How does an antibody grip a surface where acidic, basic and greasy side chains lie close together? Burying a charge costs it its water, while covering a hydrophobic patch requires a matching shape. That is the problem posed by this site on the addiction module antitoxin RelB from Candidatus Peregrinibacteria.

Target sequence: MAFRSSAKRDLARIARPLRRTILAACRDVFDDWAIGKPLRGPLSGYRMHRAGVYRILYAVRESASIEIVAIGHRKDIYERVTK

Starting antibody Fv: VH: QVQLVQSGAEVKKPGSSVKVSCKASGYLSTLPLAHWVRQAPGQGLEWMGWINVYNGETQYNEKFKGRVTITADKSTSTAYMELSSLRSEDTAVYYCARYRGGVAYWGQGTTVTVSS VL: DIQMTQSPSSLSASVGDRVTITCKASQNISFYLAWYQQKPGKAPKSLISSATRLVSGVPSRFSGSGSGTDFTLTISSLQPEDFATYFCQQAYEPPRTFGQGTKVEIK

The predicted pose of the binder on its target:
């Protein structure tokens, strides 16, 4: 599992207690990518997993690796990635 | 060492219910989704659903809507699948599975026979 | 639901033969495809994940190829222990449907 630079920055902005919850959710994605839903339209090719009010945007790579692309509120992720 | 161990074979009458258990050991118990798949004699595999063992959220194959209930007990690392209103076509081997990186780890299977 | 269609339904081959099994998805599933081997009375065993990734411990004579809708499992030199039924499964979205299976028999 790898974090994209954007996801590392997102994680650093999150308060420590919530950061632990989000990291646990990222581990769940790493363990079984089916836990997140595939996205359509501009976000086609990505999956999203819910962690409370936060969303984890990720991609499954052919090399069998998980890339965490973004972490944040659903609205913020959609706007940031589609632009 | 690490494995999924399922409950024993069952013979049931039409109209009854069956509940199959699947206990995970080792790191398999930490994988978030427990899947259930069945295989009728001489036939292919059919995905029934999954449960997130941490929060209880489920996803079911619509084919089984209203008849399948998947549950989990985190304290015992055990997932359960209950199928109600059994019919003869529900005769099958029922498997649990856990996935990591697209690799499936399967229980040994539980034979359920539905006959009058 | 995404339908997975395997070809052939069965085949006969000799030890040492190159065996090719195909799997077609009713929609684009990218590389979200797995291959399994199942012997009589046993649970399936993972062979290939993500269309092309050989699972650890699986012999290198097994390989997977394809993406999108058309996928292939190849056994480069069939061995006696390879006589089994092979299934593909899409891992893109629920229900995570399987192909109907391909039985590989000794000639």
């Amino acid at each position: 599992m790898a974090f994209r630079s954007s996801a590392k920055r997102d994680l650093a902005r999150i308060a420590r207690p919530l950061r632990r919850t989000i990291l646990a959710a990222c581990r769940d994605v790493f363990d079984d990518w089916a836990i997140g839903k595939p996205l359509r339209g501009p976000l086609s090719g990505y999956r999203m997993h819910r962690a409370g009010v936060y969303r984890i945007l990720y991609a499954v790579r052919e090399s069998a690796s998980i890339e965490i692309v973004a972490i944040g509120h659903r609205k913020d992720i959609y706007e940031r990635v589609t632009k | 060492q690490v494995q999924l161990v399922q409950s024993g074979a069952e013979v049931k009458k039409p109209g009854s219910s069956v509940k199959v258990s699947c206990k995970a050991s080792g790191y398999l118990s930490t994988l978030p989704l427990a899947h259930w798949v069945r295989q009728a004699p001489g036939q292919g595999l059919e995905w029934m659903g999954w449960i997130n063992v941490y929060n209880g959220e489920t996803q079911y194959n619509e084919k089984f809507k209203g008849r399948v209930t998947i549950t989990a007990d985190k304290s015992t690392s055990t997932a359960y699948m209950e199928l109600s209103s059994l019919r003869s076509e529900d005769t099958a081997v029922y498997y649990c599975a856990r996935y990591r990186g697209g690799v499936a780890y399967w229980g040994q299977g539980t034979t359920v026979t539905v006959s009058s | 639901d995404i339908q997975m269609t395997q070809s052939p339904s069965s085949l006969s081959a000799s030890v040492g033969d190159r065996v090719t099994i195909t799997c077609k998805a009713s929609q684009n599933i990218s590389f979200y495809l797995a291959w399994y081997q199942q012997k009589p009375g046993k649970a399936p065993k993972s062979l290939i994940s993500s269309a092309t990734r050989l699972v650890s411990g699986v012999p290198s004579r097994f390989s997977g190829s394809g993406s999108g809708t058309d996928f292939t499992l190849t056994i480069s030199s069939l061995q006696p222990e390879d006589f089994a039924t092979y299934f593909c499964q899409q891992a893109y979205e629920p229900p995570r449907t399987f192909g109907q299976g391909t039985k590989v028999e000794i000639k």

The structures are models, and every effect on binding comes from computation, not experiment. Numbering is sequential along each chain. Antibody residues are marked heavy or light, and unmarked ones belong to the target. The baseline is the best design so far.

## Arginine at heavy 54

Does heavy Tyr54 to Arg damage binding? It doesn't; predicted binding improves. In CDR-H2, tyrosine simply rests against the target's Asp28. Arginine keeps that packing and adds a salt bridge, which probably explains the gain. This design becomes the baseline.

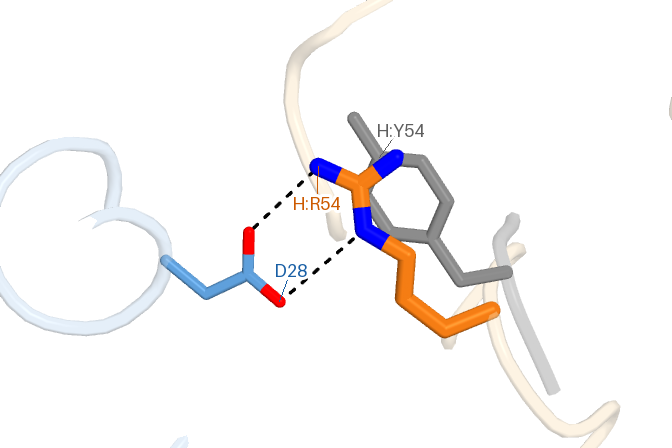
Heavy Tyr54 to Arg beside Asp28, with the old side chain gray, the new one orange and the target blue. These views use one predicted model apiece and draw its polar contacts as dashes; some don't hold up in repeat predictions, and the text doesn't count them.

## Tyrosine and proline

True or false: heavy Arg54 to Tyr with heavy Gly102 to Pro weakens binding? True; the predicted loss is large. The salt bridge disappears, and tyrosine only grazes Asp28. Proline presses more closely on Trp33 than glycine does, but may constrain CDR-H3, so either substitution could contribute.

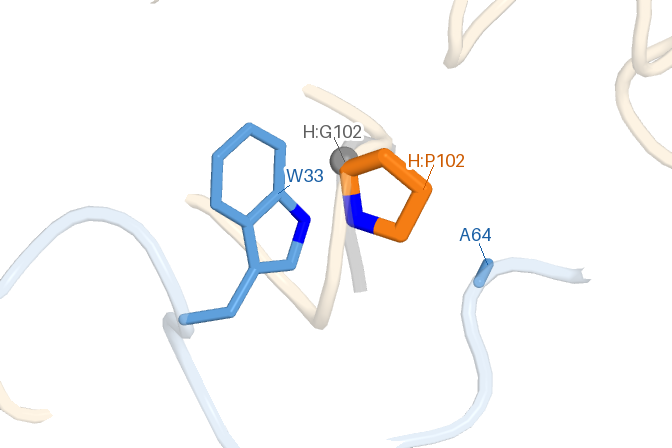
Heavy Gly102 to Pro, with Trp33 and Ala64.

## Leucine at heavy 54

If we change heavy Arg54 to Leu, do we lose affinity? Yes, predicted affinity falls. Leucine cannot pair with a carboxylate and scarcely reaches Asp28. New contacts elsewhere, with Asp31, Asp32 and Trp33, apparently fail to compensate.

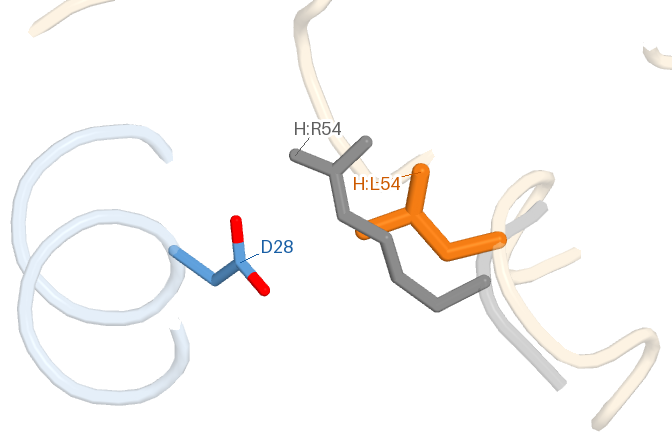
Heavy Arg54 to Leu, beside Asp28.

## Threonine and serine

Tighter or looser after heavy Gly101 to Thr and light Tyr32 to Ser? Looser, the model says. Threonine preserves the backbone hydrogen bond to Asp31. In CDR-L1, serine retains Trp33 but gives up the ring's contact with Arg47, and neighboring light Phe31 leaves Val60 and Arg61. That lost packing is a plausible cause, though neither substitution is tested alone.

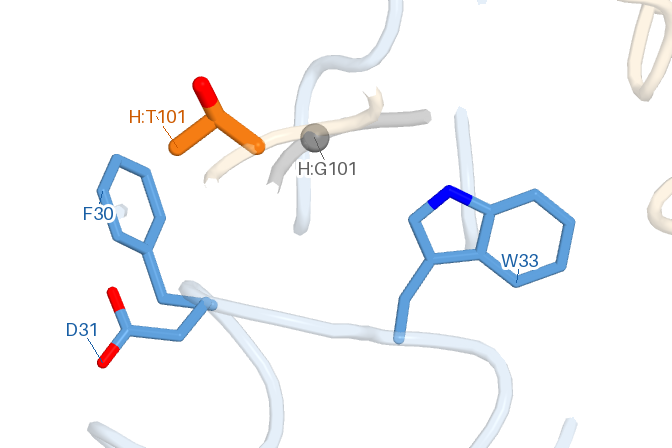
Heavy Gly101 to Thr, with Phe30, Asp31 and Trp33.

## Asparagine at heavy 30

Does heavy Thr30 to Asn harm binding? It doesn't; computed binding is stable. Both side chains merely brush Asp31 from CDR-H1, leaving little to gain or lose. The baseline stands.

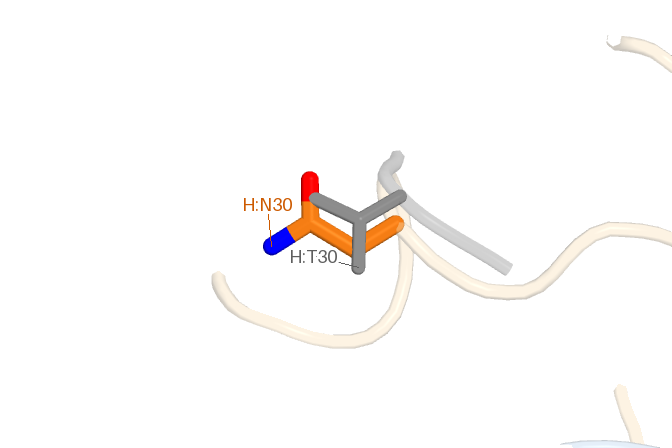
Heavy Thr30 to Asn, with no target residue near enough to draw.

## Valine at light 53

True or false: light Arg53 to Val binds less well than the baseline? False; it is predicted to bind about as well. This CDR-L2 arginine only skims Ser63 and Ala64. Valine settles against Ser63, and light Ser50 against Ala64, without evident benefit. We keep arginine.

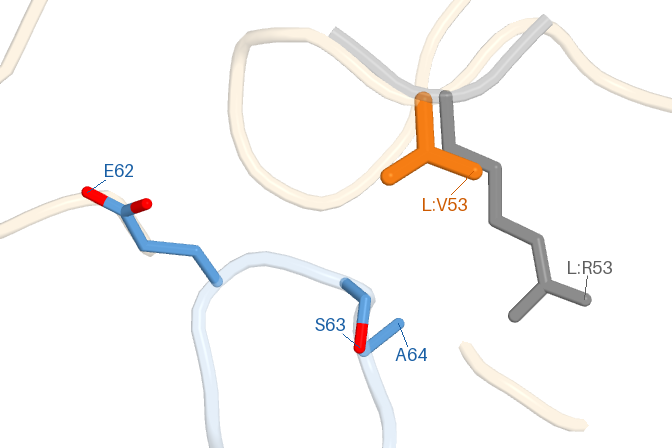
Light Arg53 to Val, with Glu62, Ser63 and Ala64.

## Isoleucine and arginine

If we change heavy Leu33 to Ile and heavy Gly101 to Arg, do we lose affinity? No, the model has us gaining it. Isoleucine covers Asp32 and Ile35, as leucine does. Arginine keeps the backbone bond to Asp31 and adds packing against Phe30, with no salt bridge.

The neighbors adjust too. Heavy Leu31 and heavy Pro32 lose contacts, while heavy Trp50 meets Ile35, heavy Asn52 hydrogen-bonds to Asp28, and heavy Arg54 reaches Ala24. We cannot divide the credit, and both substitutions enter the baseline.

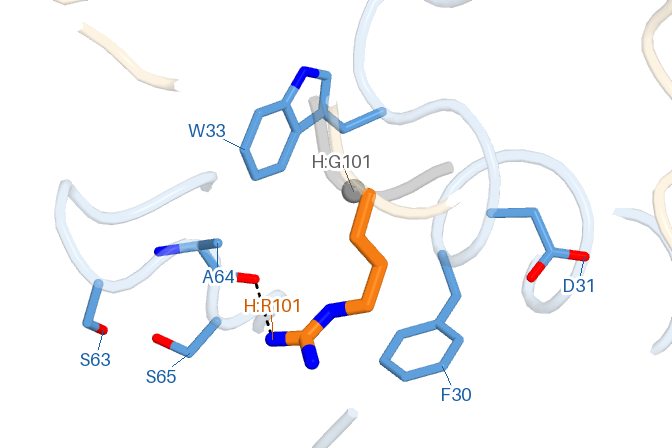
Heavy Gly101 to Arg, with nearby residues including Phe30, Asp31 and Trp33.

## Threonine at heavy 33

Tighter or looser after heavy Ile33 to Thr? Looser, by prediction. Threonine still touches Ile35 and trades packing on Asp32 for a hydrogen bond. However, heavy Asn52 loses Asp28, heavy Arg54 loses Ala24, and heavy Tyr99 loses Asp32. Hydrophobic bulk seems more useful here than the new bond.

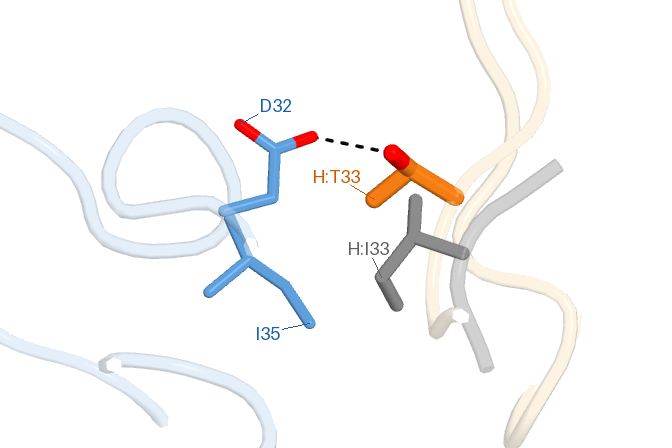
Heavy Ile33 to Thr, with Asp32 and Ile35.

## Valine at light 93

Is light Glu93 to Val damaging? No, modelled binding holds steady. This CDR-L3 position exchanges a salt bridge with Arg40 for packing on Pro38. Perhaps the two are worth about the same, or neither matters much. Glutamate stays.

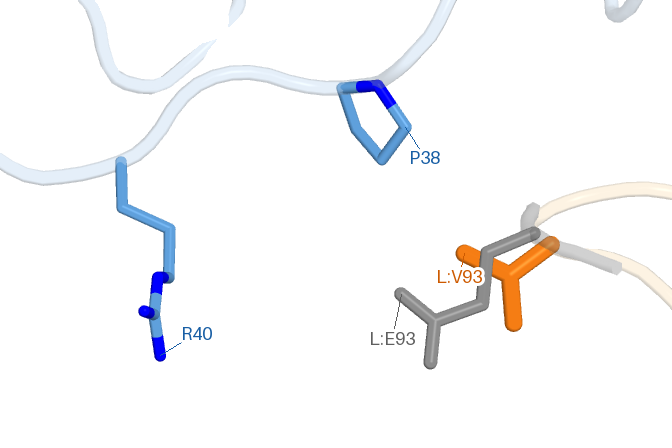
Light Glu93 to Val, with Pro38 and Arg40.

## Valine at heavy 30

True or false: heavy Thr30 to Val weakens binding? False; the prediction hardly moves. Neither residue makes a lasting target contact, so exchanging a hydroxyl for a methyl presumably matters little. Threonine stays.

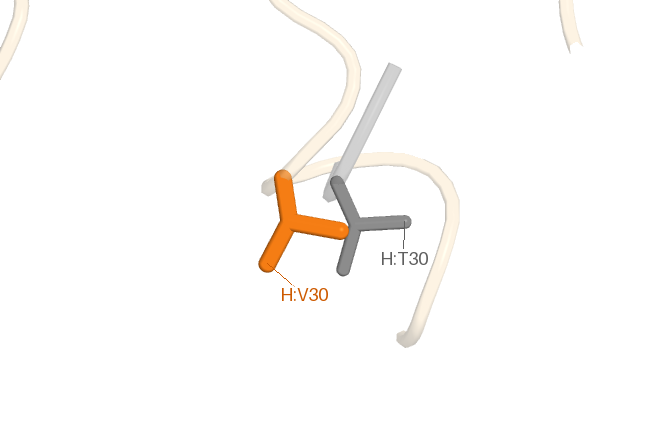
Heavy Thr30 to Val, with no target residue within drawing range.

## Lysine and asparagine

Do light Tyr32 to Lys and light Arg96 to Asn cost us affinity? Yes, computed affinity drops. Lysine keeps Val60 and gains Trp33, but puts a positive charge beside Arg47, where the ring used to pack. In CDR-L3, asparagine loses arginine's salt bridge to Asp32 and its contact with Ala34. Either change could hurt, despite a new salt bridge between heavy Arg100 and Asp31.

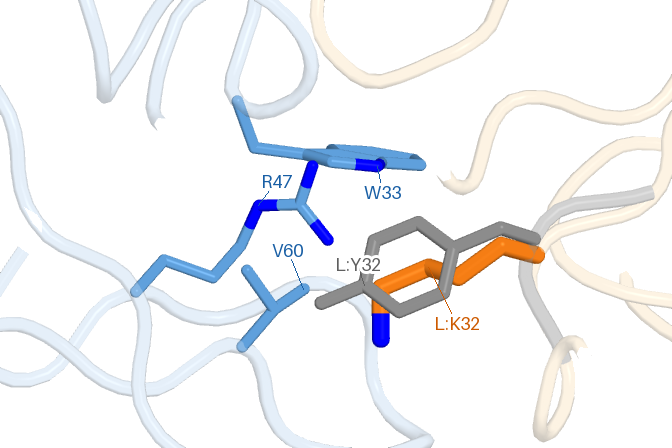
Light Tyr32 to Lys, with Trp33, Arg47 and Val60.

## Histidine at light 53

Tighter or looser after light Arg53 to His? Neither, really, in the model. Arginine rests on Ala64 in the current baseline, while histidine finds no steady partner. That contact appears dispensable, and the baseline is unchanged.

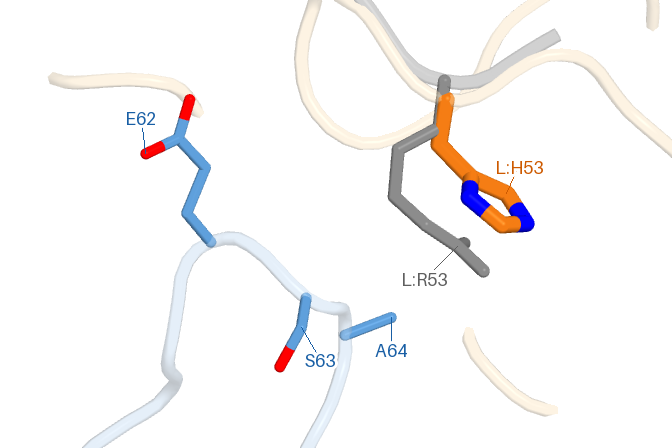
Light Arg53 to His, with Glu62, Ser63 and Ala64.

## Lysine and phenylalanine

Does heavy Arg54 to Lys with light Tyr92 to Phe impair binding? It does; predicted binding suffers. Lysine preserves the salt bridge to Asp28 but loses Ala24. Phenylalanine retains tyrosine's packing on Pro38 and its backbone hydrogen bond to Arg47. Arginine's broader head group may therefore matter beyond its charge, although the missing tyrosine hydroxyl could also contribute.

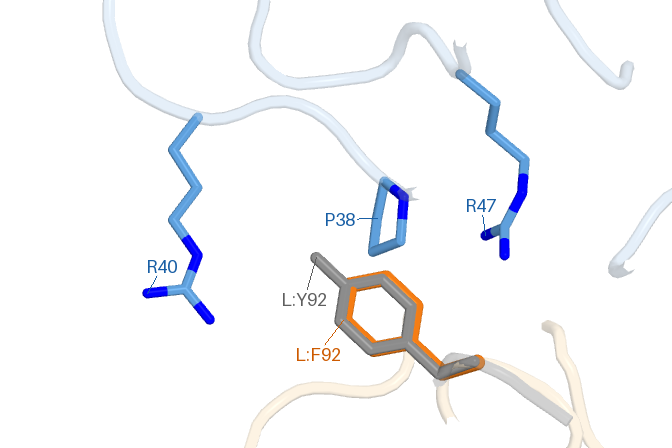
Light Tyr92 to Phe, with Pro38, Arg40 and Arg47.

## Serine and tryptophan

True or false: heavy Trp50 to Ser with light Glu93 to Trp binds less well? True, according to the calculation. Serine abandons Ile35, while the new tryptophan swaps the Arg40 salt bridge for packing on Lys37 and Pro38. Since valine at light 93 tolerates losing that bridge, suspicion falls on uncovering Ile35, though the bulky newcomer could share the blame.

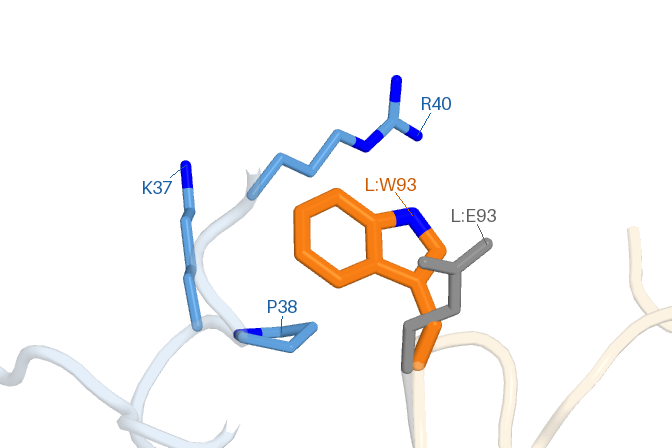
Light Glu93 to Trp, with Lys37, Pro38 and Arg40.

## Valine at light 91

If we change light Ala91 to Val, do we lose affinity? No, it is expected to hold. Both residues only graze Ala34 and Arg47, so the extra bulk seems to find no use. We keep alanine.

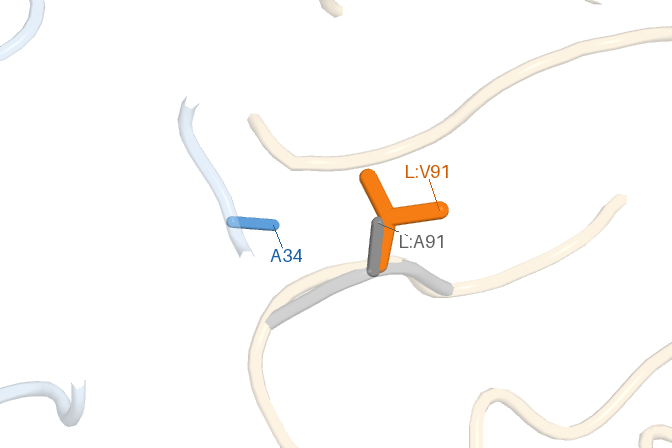
Light Ala91 to Val, beside Ala34.

## Glycine at light 53

Tighter or looser after light Arg53 to Gly? Neither, as computed. Removing the side chain removes the Ala64 contact, again suggesting that this position contributes little. The baseline stands.

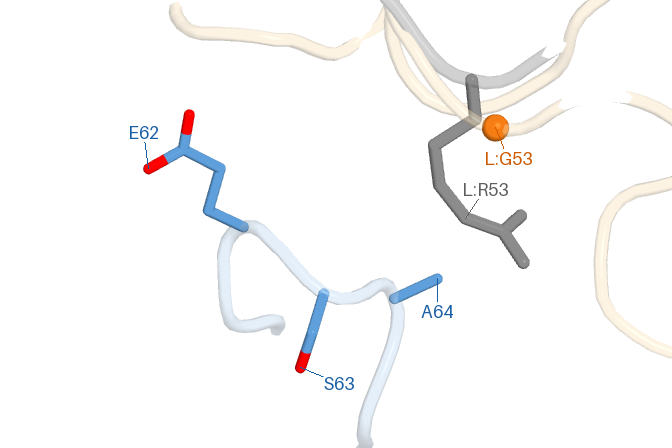
Light Arg53 to Gly, with Glu62, Ser63 and Ala64.

## Phenylalanine and tyrosine

Does light Tyr32 to Phe with light Arg96 to Tyr damage binding? It doesn't; predicted binding is stable. Phenylalanine keeps Arg47 and Val60 and adds Trp33. Tyrosine loses the Asp32 salt bridge but still packs on Ala34 and hydrogen-bonds to its backbone. The bridge thus seems replaceable, at least in this pairing. Neither substitution is carried forward.

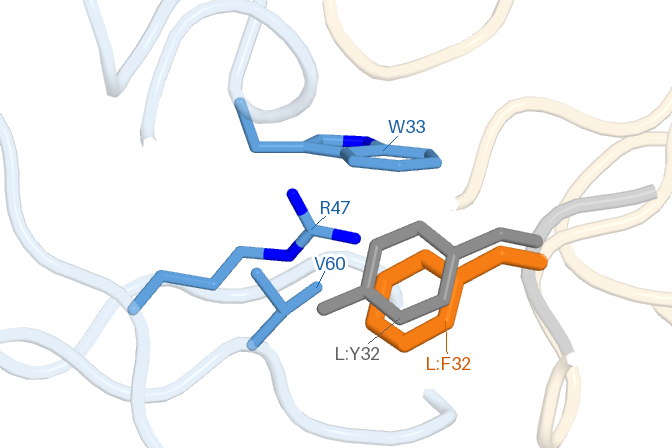
Light Tyr32 to Phe, with Trp33, Arg47 and Val60.

## What this target wants

The best design combines heavy Leu33 to Ile, heavy Tyr54 to Arg and heavy Gly101 to Arg. It has a confidently modelled interface and is predicted to bind far better than the starting antibody.

Final sequence: VH: QVQLVQSGAEVKKPGSSVKVSCKASGYLSTLPIAHWVRQAPGQGLEWMGWINVRNGETQYNEKFKGRVTITADKSTSTAYMELSSLRSEDTAVYYCARYRRGVAYWGQGTTVTVSS VL: DIQMTQSPSSLSASVGDRVTITCKASQNISFYLAWYQQKPGKAPKSLISSATRLVSGVPSRFSGSGSGTDFTLTISSLQPEDFATYFCQQAYEPPRTFGQGTKVEIK

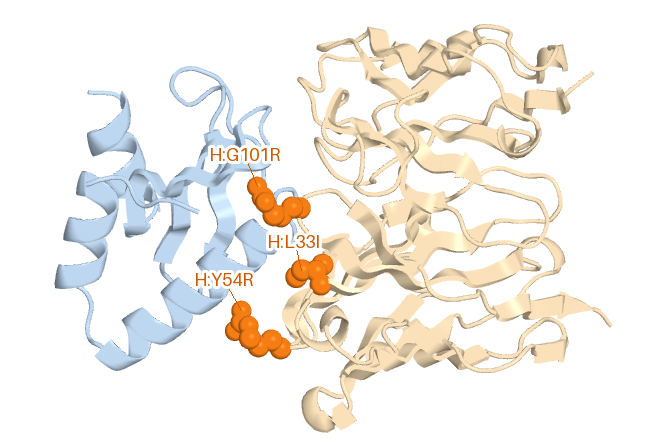
The final complex, with the target pale blue, the antibody pale orange and the substituted side chains as orange spheres.

On the heavy chain, the predictions most clearly favor arginine at 54, pairing with Asp28 and reaching Ala24. They also favor hydrophobic cover for Ile35, from Ile33 and probably Trp50 on that chain. Heavy Arg101, which succeeds alongside heavy Ile33, packs on Phe30 while its backbone holds Asp31.

On the light chain, they favor an aromatic ring at 32, against Arg47 and Val60, and a large residue at 96 that reaches Ala34 and makes a polar contact. Heavy 30 and light 53, 91 and 93 accept substitutions tried singly without gaining anything.

The predictions argue against an uncharged residue at heavy 54 or threonine at heavy 33. More tentatively, since these come from paired substitutions, they disfavor proline at heavy 102, a small residue at heavy 50, and serine or a positive charge at light 32, beside Arg47.